# Shaping an antibody interface on a HigB toxin

The target is a HigB family toxin from a type II toxin-antitoxin system of Verrucomicrobiota.

Target sequence: MRIITRKFLEAAKRTHAKARAPLDHWFRITRAAQWRDFNQTRKTFAHADQVTAKSGRIVTVFNITNDFRLITAIHYNRQEVFTMRFLTHAEYSKNTWIASL

Starting antibody Fv: VH: EVKLLESGGGLVQPGGSQKLSCAASGFTISAYAMSWVRQAPGKGLEWIGEILPGGSTANYTPSLKDKFIISRDNAKNTLYLQMSKVRSEDTALYYCARKRFGRLDYWGQGTTLTVSS VL: DIVMTQAAFSNPVTLGTSASISCRSSKSLTDSFGITALYWYLQKPGQSPQLLIYQGSNRYSGVPDRFSSSGSGTDFTLRISRVEAEDVGVYYCAQQHGELMTFGGGTKLEIK

The two are predicted to dock like this:
Amino acid sequence: MRIITRKFLEAAKRTHAKARAPLDHWFRITRAAQWRDFNQTRKTFAHADQVTAKSGRIVTVFNITNDFRLITAIHYNRQEVFTMRFLTHAEYSKNTWIASL
Amino acid sequence: EVKLLESGGGLVQPGGSQKLSCAASGFTISAYAMSWVRQAPGKGLEWIGEILPGGSTANYTPSLKDKFIISRDNAKNTLYLQMSKVRSEDTALYYCARKRFGRLDYWGQGTTLTVSS
Amino acid sequence: DIVMTQAAFSNPVTLGTSASISCRSSKSLTDSFGITALYWYLQKPGQSPQLLIYQGSNRYSGVPDRFSSSGSGTDFTLRISRVEAEDVGVYYCAQQHGELMTFGGGTKLEIK
């Protein structure tokens, strides 16, 4: 998968030191992956979740440890993963991000 | 607060069809994956399948794939289980549940389907 | 499919003592991130199942800390310290490592 953008992940790692190694690991695995649908994504990351935002956009959410959530949009036909939000578990649980996407 | 309420159970003859409903409140049903789980009398839990947020994508236990269709009506905030060609072994308590990150965090109280012999 | 195996009964326990419930999977449940796709549910008599443990060892909201889960790979144990009368019921392990979810057969916890 092509990840768009690495700059977003670098900013998240600077803000959250505990997320550095887990985000690097997520990046390496995801870049090497060739997922064709969400079922394949879940075989790689069994914790992944799909959510529909209010805009109707389907996002895929990854647990980056128990403390963080990486919100992405995955274009399986283009083999692209867009990084959209990086939230603490507490911020994610408020569901305010659903309205903004 | 999150609530799930199943309905549409009852007595059905073998070979018949039935549609179960699950009314959701406290959350938008289209936002998350939803599952059906059944429990035959005196038996354990059996996962039937799920419907993903992305429209019509559903996954089923392989032995049940051709018998059951999971759907939802987003306007009514309601999940459905369409059953066809029911047999006596389909007699069970049918639960709906919300799925988040692979876990079933909220369950309804279930609705009972009884297939007469 | 990933098969989840449990004994149908635990040894009966005395109130206030510890209980252990074992679960075995036919394949490793550890994902590429190191998260274990193992879940525990309790069904009390006459009730719907309720989530206890998610993703290996995490307690769900409102679950007492006397419940814990351990194990790795294919072998898992739910431990209940200081068993109370309200803990009576059937304990199911479950997995979702991919598109299919499967439950164990359930283990009935009984009090002496």

The site spans helices (including H25, N39, R42 and Y92), strands (including D49 to T52, V61 and N63 to T65) and the F45 to A48 loop. Numbering is sequential along each chain, and antibody residues are marked heavy-chain or light-chain. All structures and outcomes here are computed predictions, with no measured affinities behind them.

## The strand face and the neighbouring loop

What does heavy-chain A31G + F101P with light-chain F33L do? Heavy-chain A31 makes a backbone hydrogen bond with target T52, and F101 lies against target D49, V61, N63, R69 and Y92, its backbone bonded to D49. Light-chain F33 touches target P22, H25, F45 and I64.

Result: The modelled interaction gets much weaker, and no reliable pose emerges. Losing two aromatic rings may be costly, and proline also lacks a backbone NH.

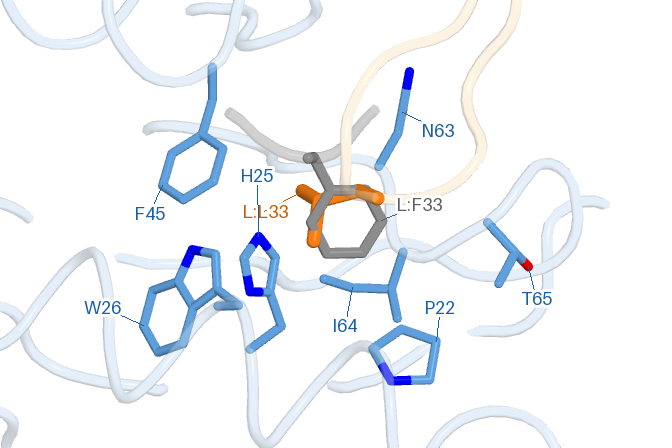
Light-chain F33L near target P22, H25 and F45, with the old side chain gray, the new one orange and target residues blue. Each close-up shows one of several predicted models, with close polar atoms joined by dashes; the text goes by what most predictions agree on, which may be fewer bonds.

How does heavy-chain A31H + N59L + R100S fare? A31 pairs with the target backbone at T52, N59 hydrogen-bonds to target N39, and R100 grazes target D49 and Y92.

Result: Predicted affinity decreases sharply, and the antibody cannot be placed with confidence. Leucine cannot make the side-chain bond to N39, but any of the changes could be responsible.

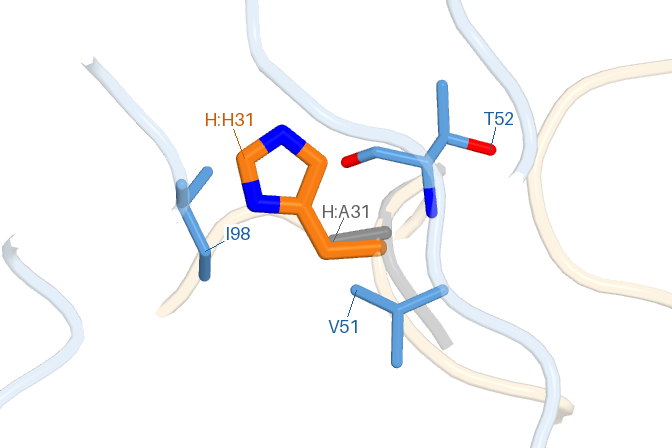
Heavy-chain A31H, laid onto the earlier design's pose, near target V51, T52 and I98.

What about heavy-chain F101N with light-chain S32I + F33V? Both phenylalanines cover broad patches, while light-chain S32 hydrogen-bonds to target H25 and T44 and touches I29.

Result: This mutant is predicted to be damaging. Heavy-chain N101 bonds to target H47, D49, N63 and R69 but gives up the ring's packing. Light-chain I32 loses the bonds to T44, and V33 reaches only H25 and F45. The new polar contacts apparently do not repay these losses.

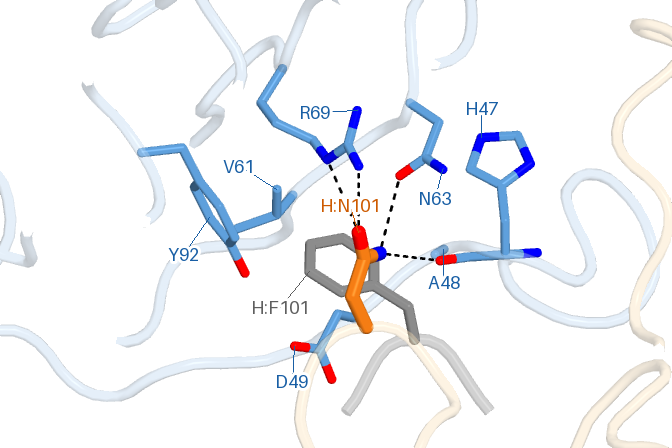
Heavy-chain F101N among target H47, D49, N63 and R69.

What follows from heavy-chain A31V with light-chain D31E + I35F? Heavy-chain A31 bonds to target T52. Light-chain D31 touches target F45 and bonds to A46 and H47, while I35 touches only H47.

Result: Predicted affinity increases, and this mutant becomes the running best. Heavy-chain V31 keeps the backbone bond. Light-chain E31 rests on A46 and H47 without the hydrogen bonds, and F35 spreads over target H47, N63, T65 and N66. The ring's wider reach may help, though its effect is not isolated.

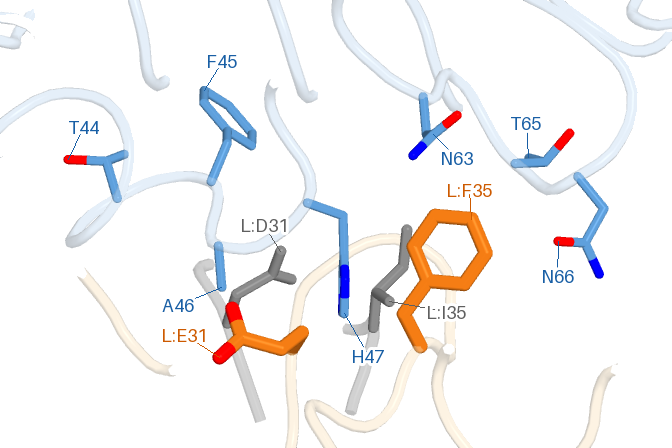
Light-chain D31E + I35F beside target A46, H47, N63, T65 and N66.

What happens with heavy-chain G54A + F101K and light-chain G98L? Heavy-chain F101 covers the patch around target V61, and G54 brushes target I58. Light-chain G98 skims target R42 and K43.

Result: The modelled interaction becomes far weaker, with no dependable pose. Lysine would bring a positive charge near target R69, and replacing the glycines could crowd or strain their loops.

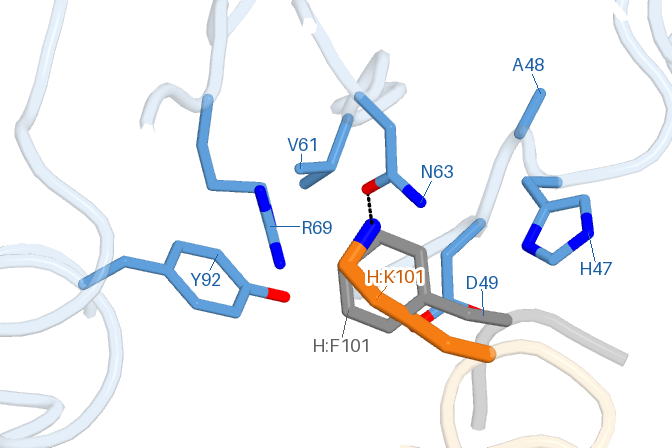
Heavy-chain F101K near target D49, V61, R69 and Y92.

How does heavy-chain K99I + F101Y with light-chain S32G compare? Heavy-chain K99 sits near the like charge of target R42, and F101 occupies its strand patch. Light-chain S32 now bonds to target H25 and touches F45.

Result: The combination is predicted to be very damaging. Heavy-chain Y101 keeps the packing and adds bonds to target R69 and Y92, but loses the backbone bond to D49. Neither heavy-chain I99 nor light-chain G32 holds a steady contact. Any relief from charge repulsion seems to be outweighed.

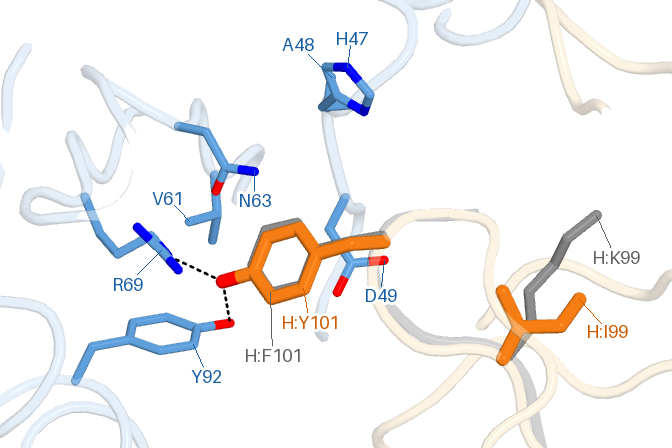
Heavy-chain F101Y + K99I with target D49, N63, R69 and Y92.

What comes of heavy-chain A58T + F101M with light-chain F35I? Heavy-chain A58 has no stable contact, and F101 reaches from target D49 to Y92. Light-chain F35 covers target H47, N63, T65 and N66.

Result: Predicted affinity decreases. Heavy-chain T58 makes no stable contact either, and M101 no longer packs against N63 or R69. Light-chain I35 keeps only N63 and T65. Both aliphatic replacements cover less than the rings did, which may explain the decline.

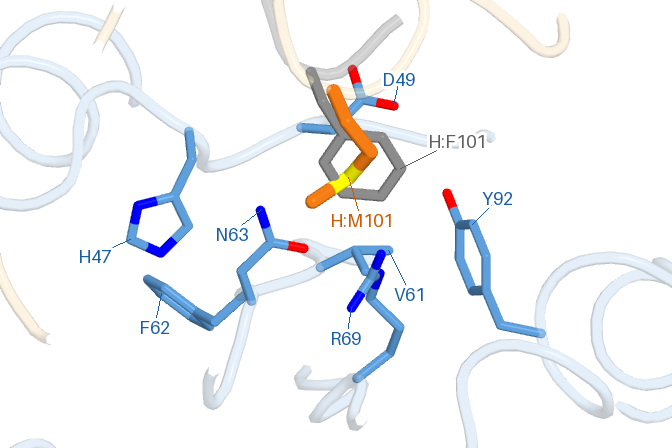
Heavy-chain F101M beside target D49, V61 and Y92.

What is the effect of heavy-chain F101L with light-chain E31L + A37M? Heavy-chain F101 lies over target V61, N63 and their neighbours. Light-chain E31 rests on target A46 and H47, and A37 just reaches H47.

Result: The modelled interaction gets much weaker. Heavy-chain L101 loses V61 and N63, and light-chain L31 only grazes A46. Light-chain M37 settles against A46 and H47, so the other two changes are the likelier causes.

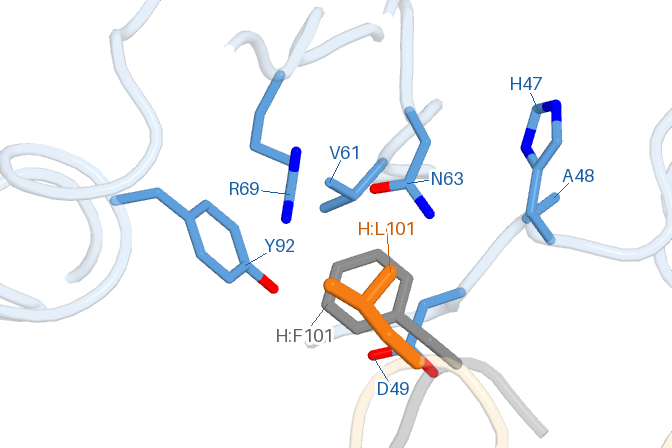
Heavy-chain F101L among target D49, V61, N63, R69 and Y92.

Where does heavy-chain L52V with light-chain E31R + H97F lead? Heavy-chain L52 leans on target F38. Light-chain E31 meets target A46 and H47, and H97 brushes K43 and A46.

Result: Predicted affinity decreases steeply, and the pose is uncertain. Valine may fall short of F38, and arginine may suit a loop near target R42 and K43 poorly.

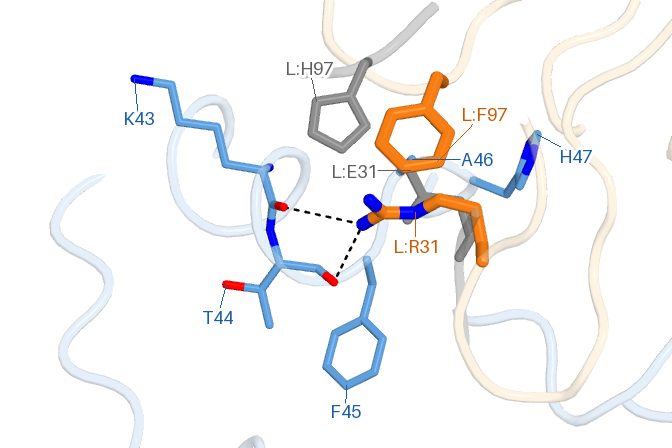
Light-chain E31R + H97F along target K43 to H47.

What does heavy-chain F101M do alone? The ring touches target D49, V61, N63, R69 and Y92.

Result: This change is predicted to be damaging. Methionine keeps the backbone bond to D49 and most of the packing, but loses R69. New bonds from heavy-chain R100 to target Y92 and N95 do not compensate. A flat ring probably fits better here and can stack against the arginine.

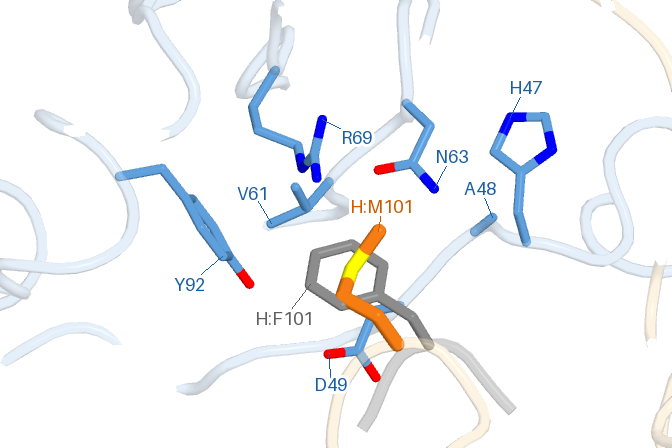
Heavy-chain F101M with target D49, V61, N63, R69 and Y92.

## Light-chain CDR1 around target H47

How does light-chain E31D + F33L + F35I fare? E31 touches target A46 and H47. F33 spans target P22, H25, F45 and N63 to T65, and F35 covers H47, N63, T65 and N66.

Result: The changes are predicted to be tolerated, and the running best stays. Light-chain L33 shifts to target H25, W26, F45 and H47, and I35 keeps only H47. Light-chain D31 bonds to A46 and H47, and S32 to T44, perhaps offsetting the lost packing.

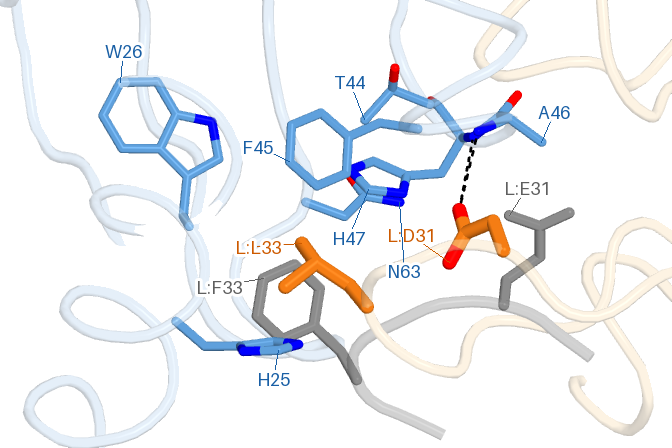
Light-chain F33L + E31D near target H25, W26, F45, A46 and H47.

And heavy-chain R100S with light-chain F33L + F35L? Heavy-chain R100 skims target D49, Y92 and N95, while the two light-chain rings together reach from target P22 to N66.

Result: The modelled interaction gets weaker. Heavy-chain S100 only brushes D49. Light-chain L33 touches H25, W26 and F45, and L35 only H47. Unlike the previous mutant, this one lacks light-chain D31 and heavy-chain R100 and has leucine at light-chain 35. Any of these differences could matter.

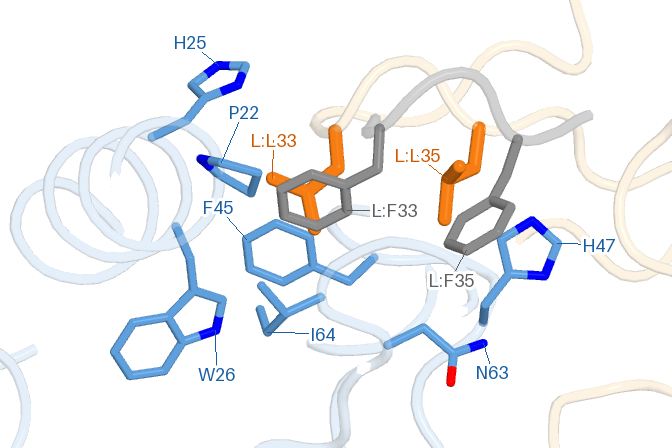
Light-chain F33L + F35L near target H25, W26, F45 and H47.

What does light-chain A37S do? The alanine makes only glancing contact with target H47.

Result: Predicted affinity is about unchanged, so alanine stays. Serine grazes target A46 and H47, and seems too short to make use of its hydroxyl.

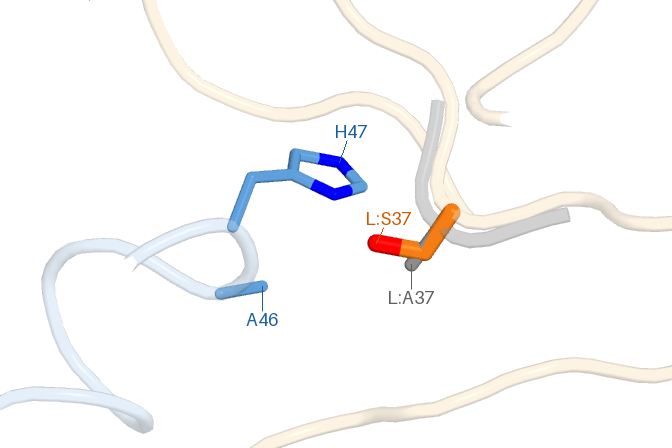
Light-chain A37S beside target A46 and H47.

## The edges of the interface

What happens with heavy-chain Y32N? The tyrosine rests against target V51.

Result: The change is predicted to be advantageous and joins the running best. Asparagine only brushes target D49, Q50 and V51, so the contacts do not explain the gain. A smaller polar group may sit more easily along this strand.

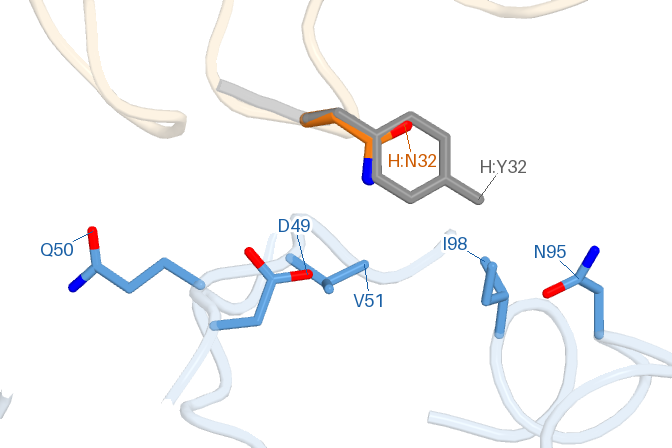
Heavy-chain Y32N near target D49, Q50 and V51.

What about heavy-chain A33I with light-chain A37M + E99V? Heavy-chain A33 skims target Q50. Light-chain A37 grazes target A46 and H47, and E99 lies against N39.

Result: The modelled interaction gets stronger, and all three changes carry forward. Heavy-chain I33 lightly meets target F38, R42, D49 and Q50. Light-chain M37 packs against A46 and H47, V99 touches N39 and R42, and E31 gains bonds to A46 and H47. Nonpolar bulk may be filling gaps, but no single change can take the credit.

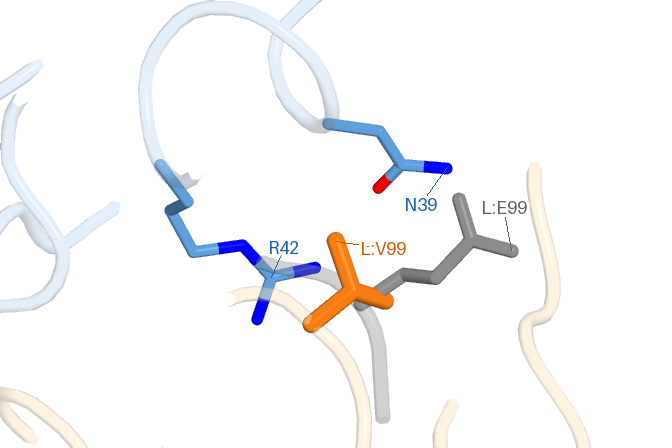
Light-chain E99V beside target N39 and R42.

What does light-chain Y60F do? The tyrosine has no lasting contact with the target.

Result: The change is predicted to be tolerated, with no clear gain, so tyrosine stays. Phenylalanine makes no lasting contact either, suggesting that the hydroxyl matters little here.

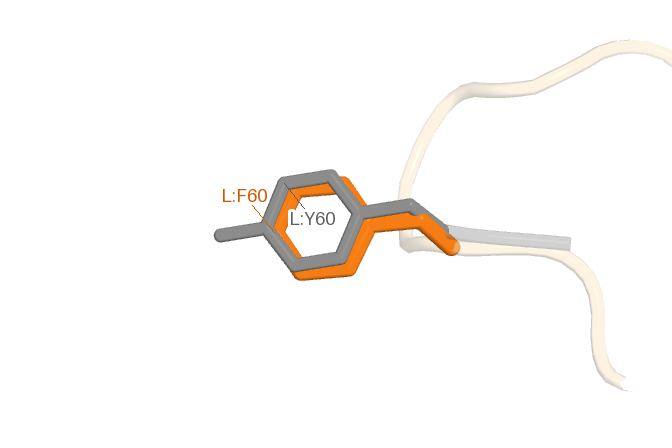
Light-chain Y60F, with no target residue close enough to be drawn.

## What this target wants

The best design overall carries heavy-chain A31V + Y32N + A33I and light-chain D31E + I35F + A37M + E99V. Its predicted binding is far stronger than the starting design's, and its interface is modelled with confidence.

Final sequence: VH: EVKLLESGGGLVQPGGSQKLSCAASGFTISVNIMSWVRQAPGKGLEWIGEILPGGSTANYTPSLKDKFIISRDNAKNTLYLQMSKVRSEDTALYYCARKRFGRLDYWGQGTTLTVSS VL: DIVMTQAAFSNPVTLGTSASISCRSSKSLTESFGFTMLYWYLQKPGQSPQLLIYQGSNRYSGVPDRFSSSGSGTDFTLRISRVEAEDVGVYYCAQQHGVLMTFGGGTKLEIK

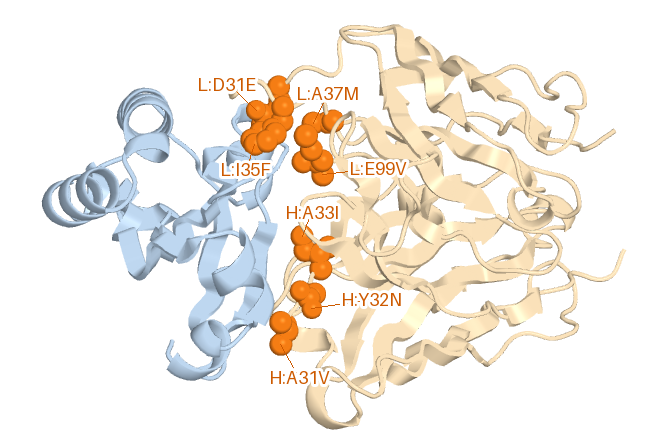
The final complex, with the target pale blue, the antibody pale orange and side chains that differ from the start as orange spheres.

The predictions favor phenylalanine at heavy-chain 101, against target D49, V61, N63, R69 and Y92. Every mutant replacing it does worse, although only methionine is tested alone. They also favor a small polar asparagine over tyrosine at heavy-chain 32.

Around target F45 to H47, the predictions favor an acidic residue at light-chain 31 and hydrophobic side chains at 33, 35 and 37. Phenylalanines at 33 and 35 cover the most surface, though leucine and isoleucine are tolerated alongside D31. Heavy-chain V31 and I33 and light-chain V99 are favored as parts of combinations.

The best model retains the backbone bonds from heavy-chain 30 and 31 to target T52 and the heavy-chain E50 salt bridge to R42. It also keeps heavy-chain L52 against F38, heavy-chain N59 bonded to N39 and light-chain S32 bonded to T44. The predictions argue against trading away the heavy-chain 101 ring, even for extra hydrogen bonds. Less firmly, they argue against removing the acid at light-chain 31 or replacing light-chain S32 or heavy-chain R100.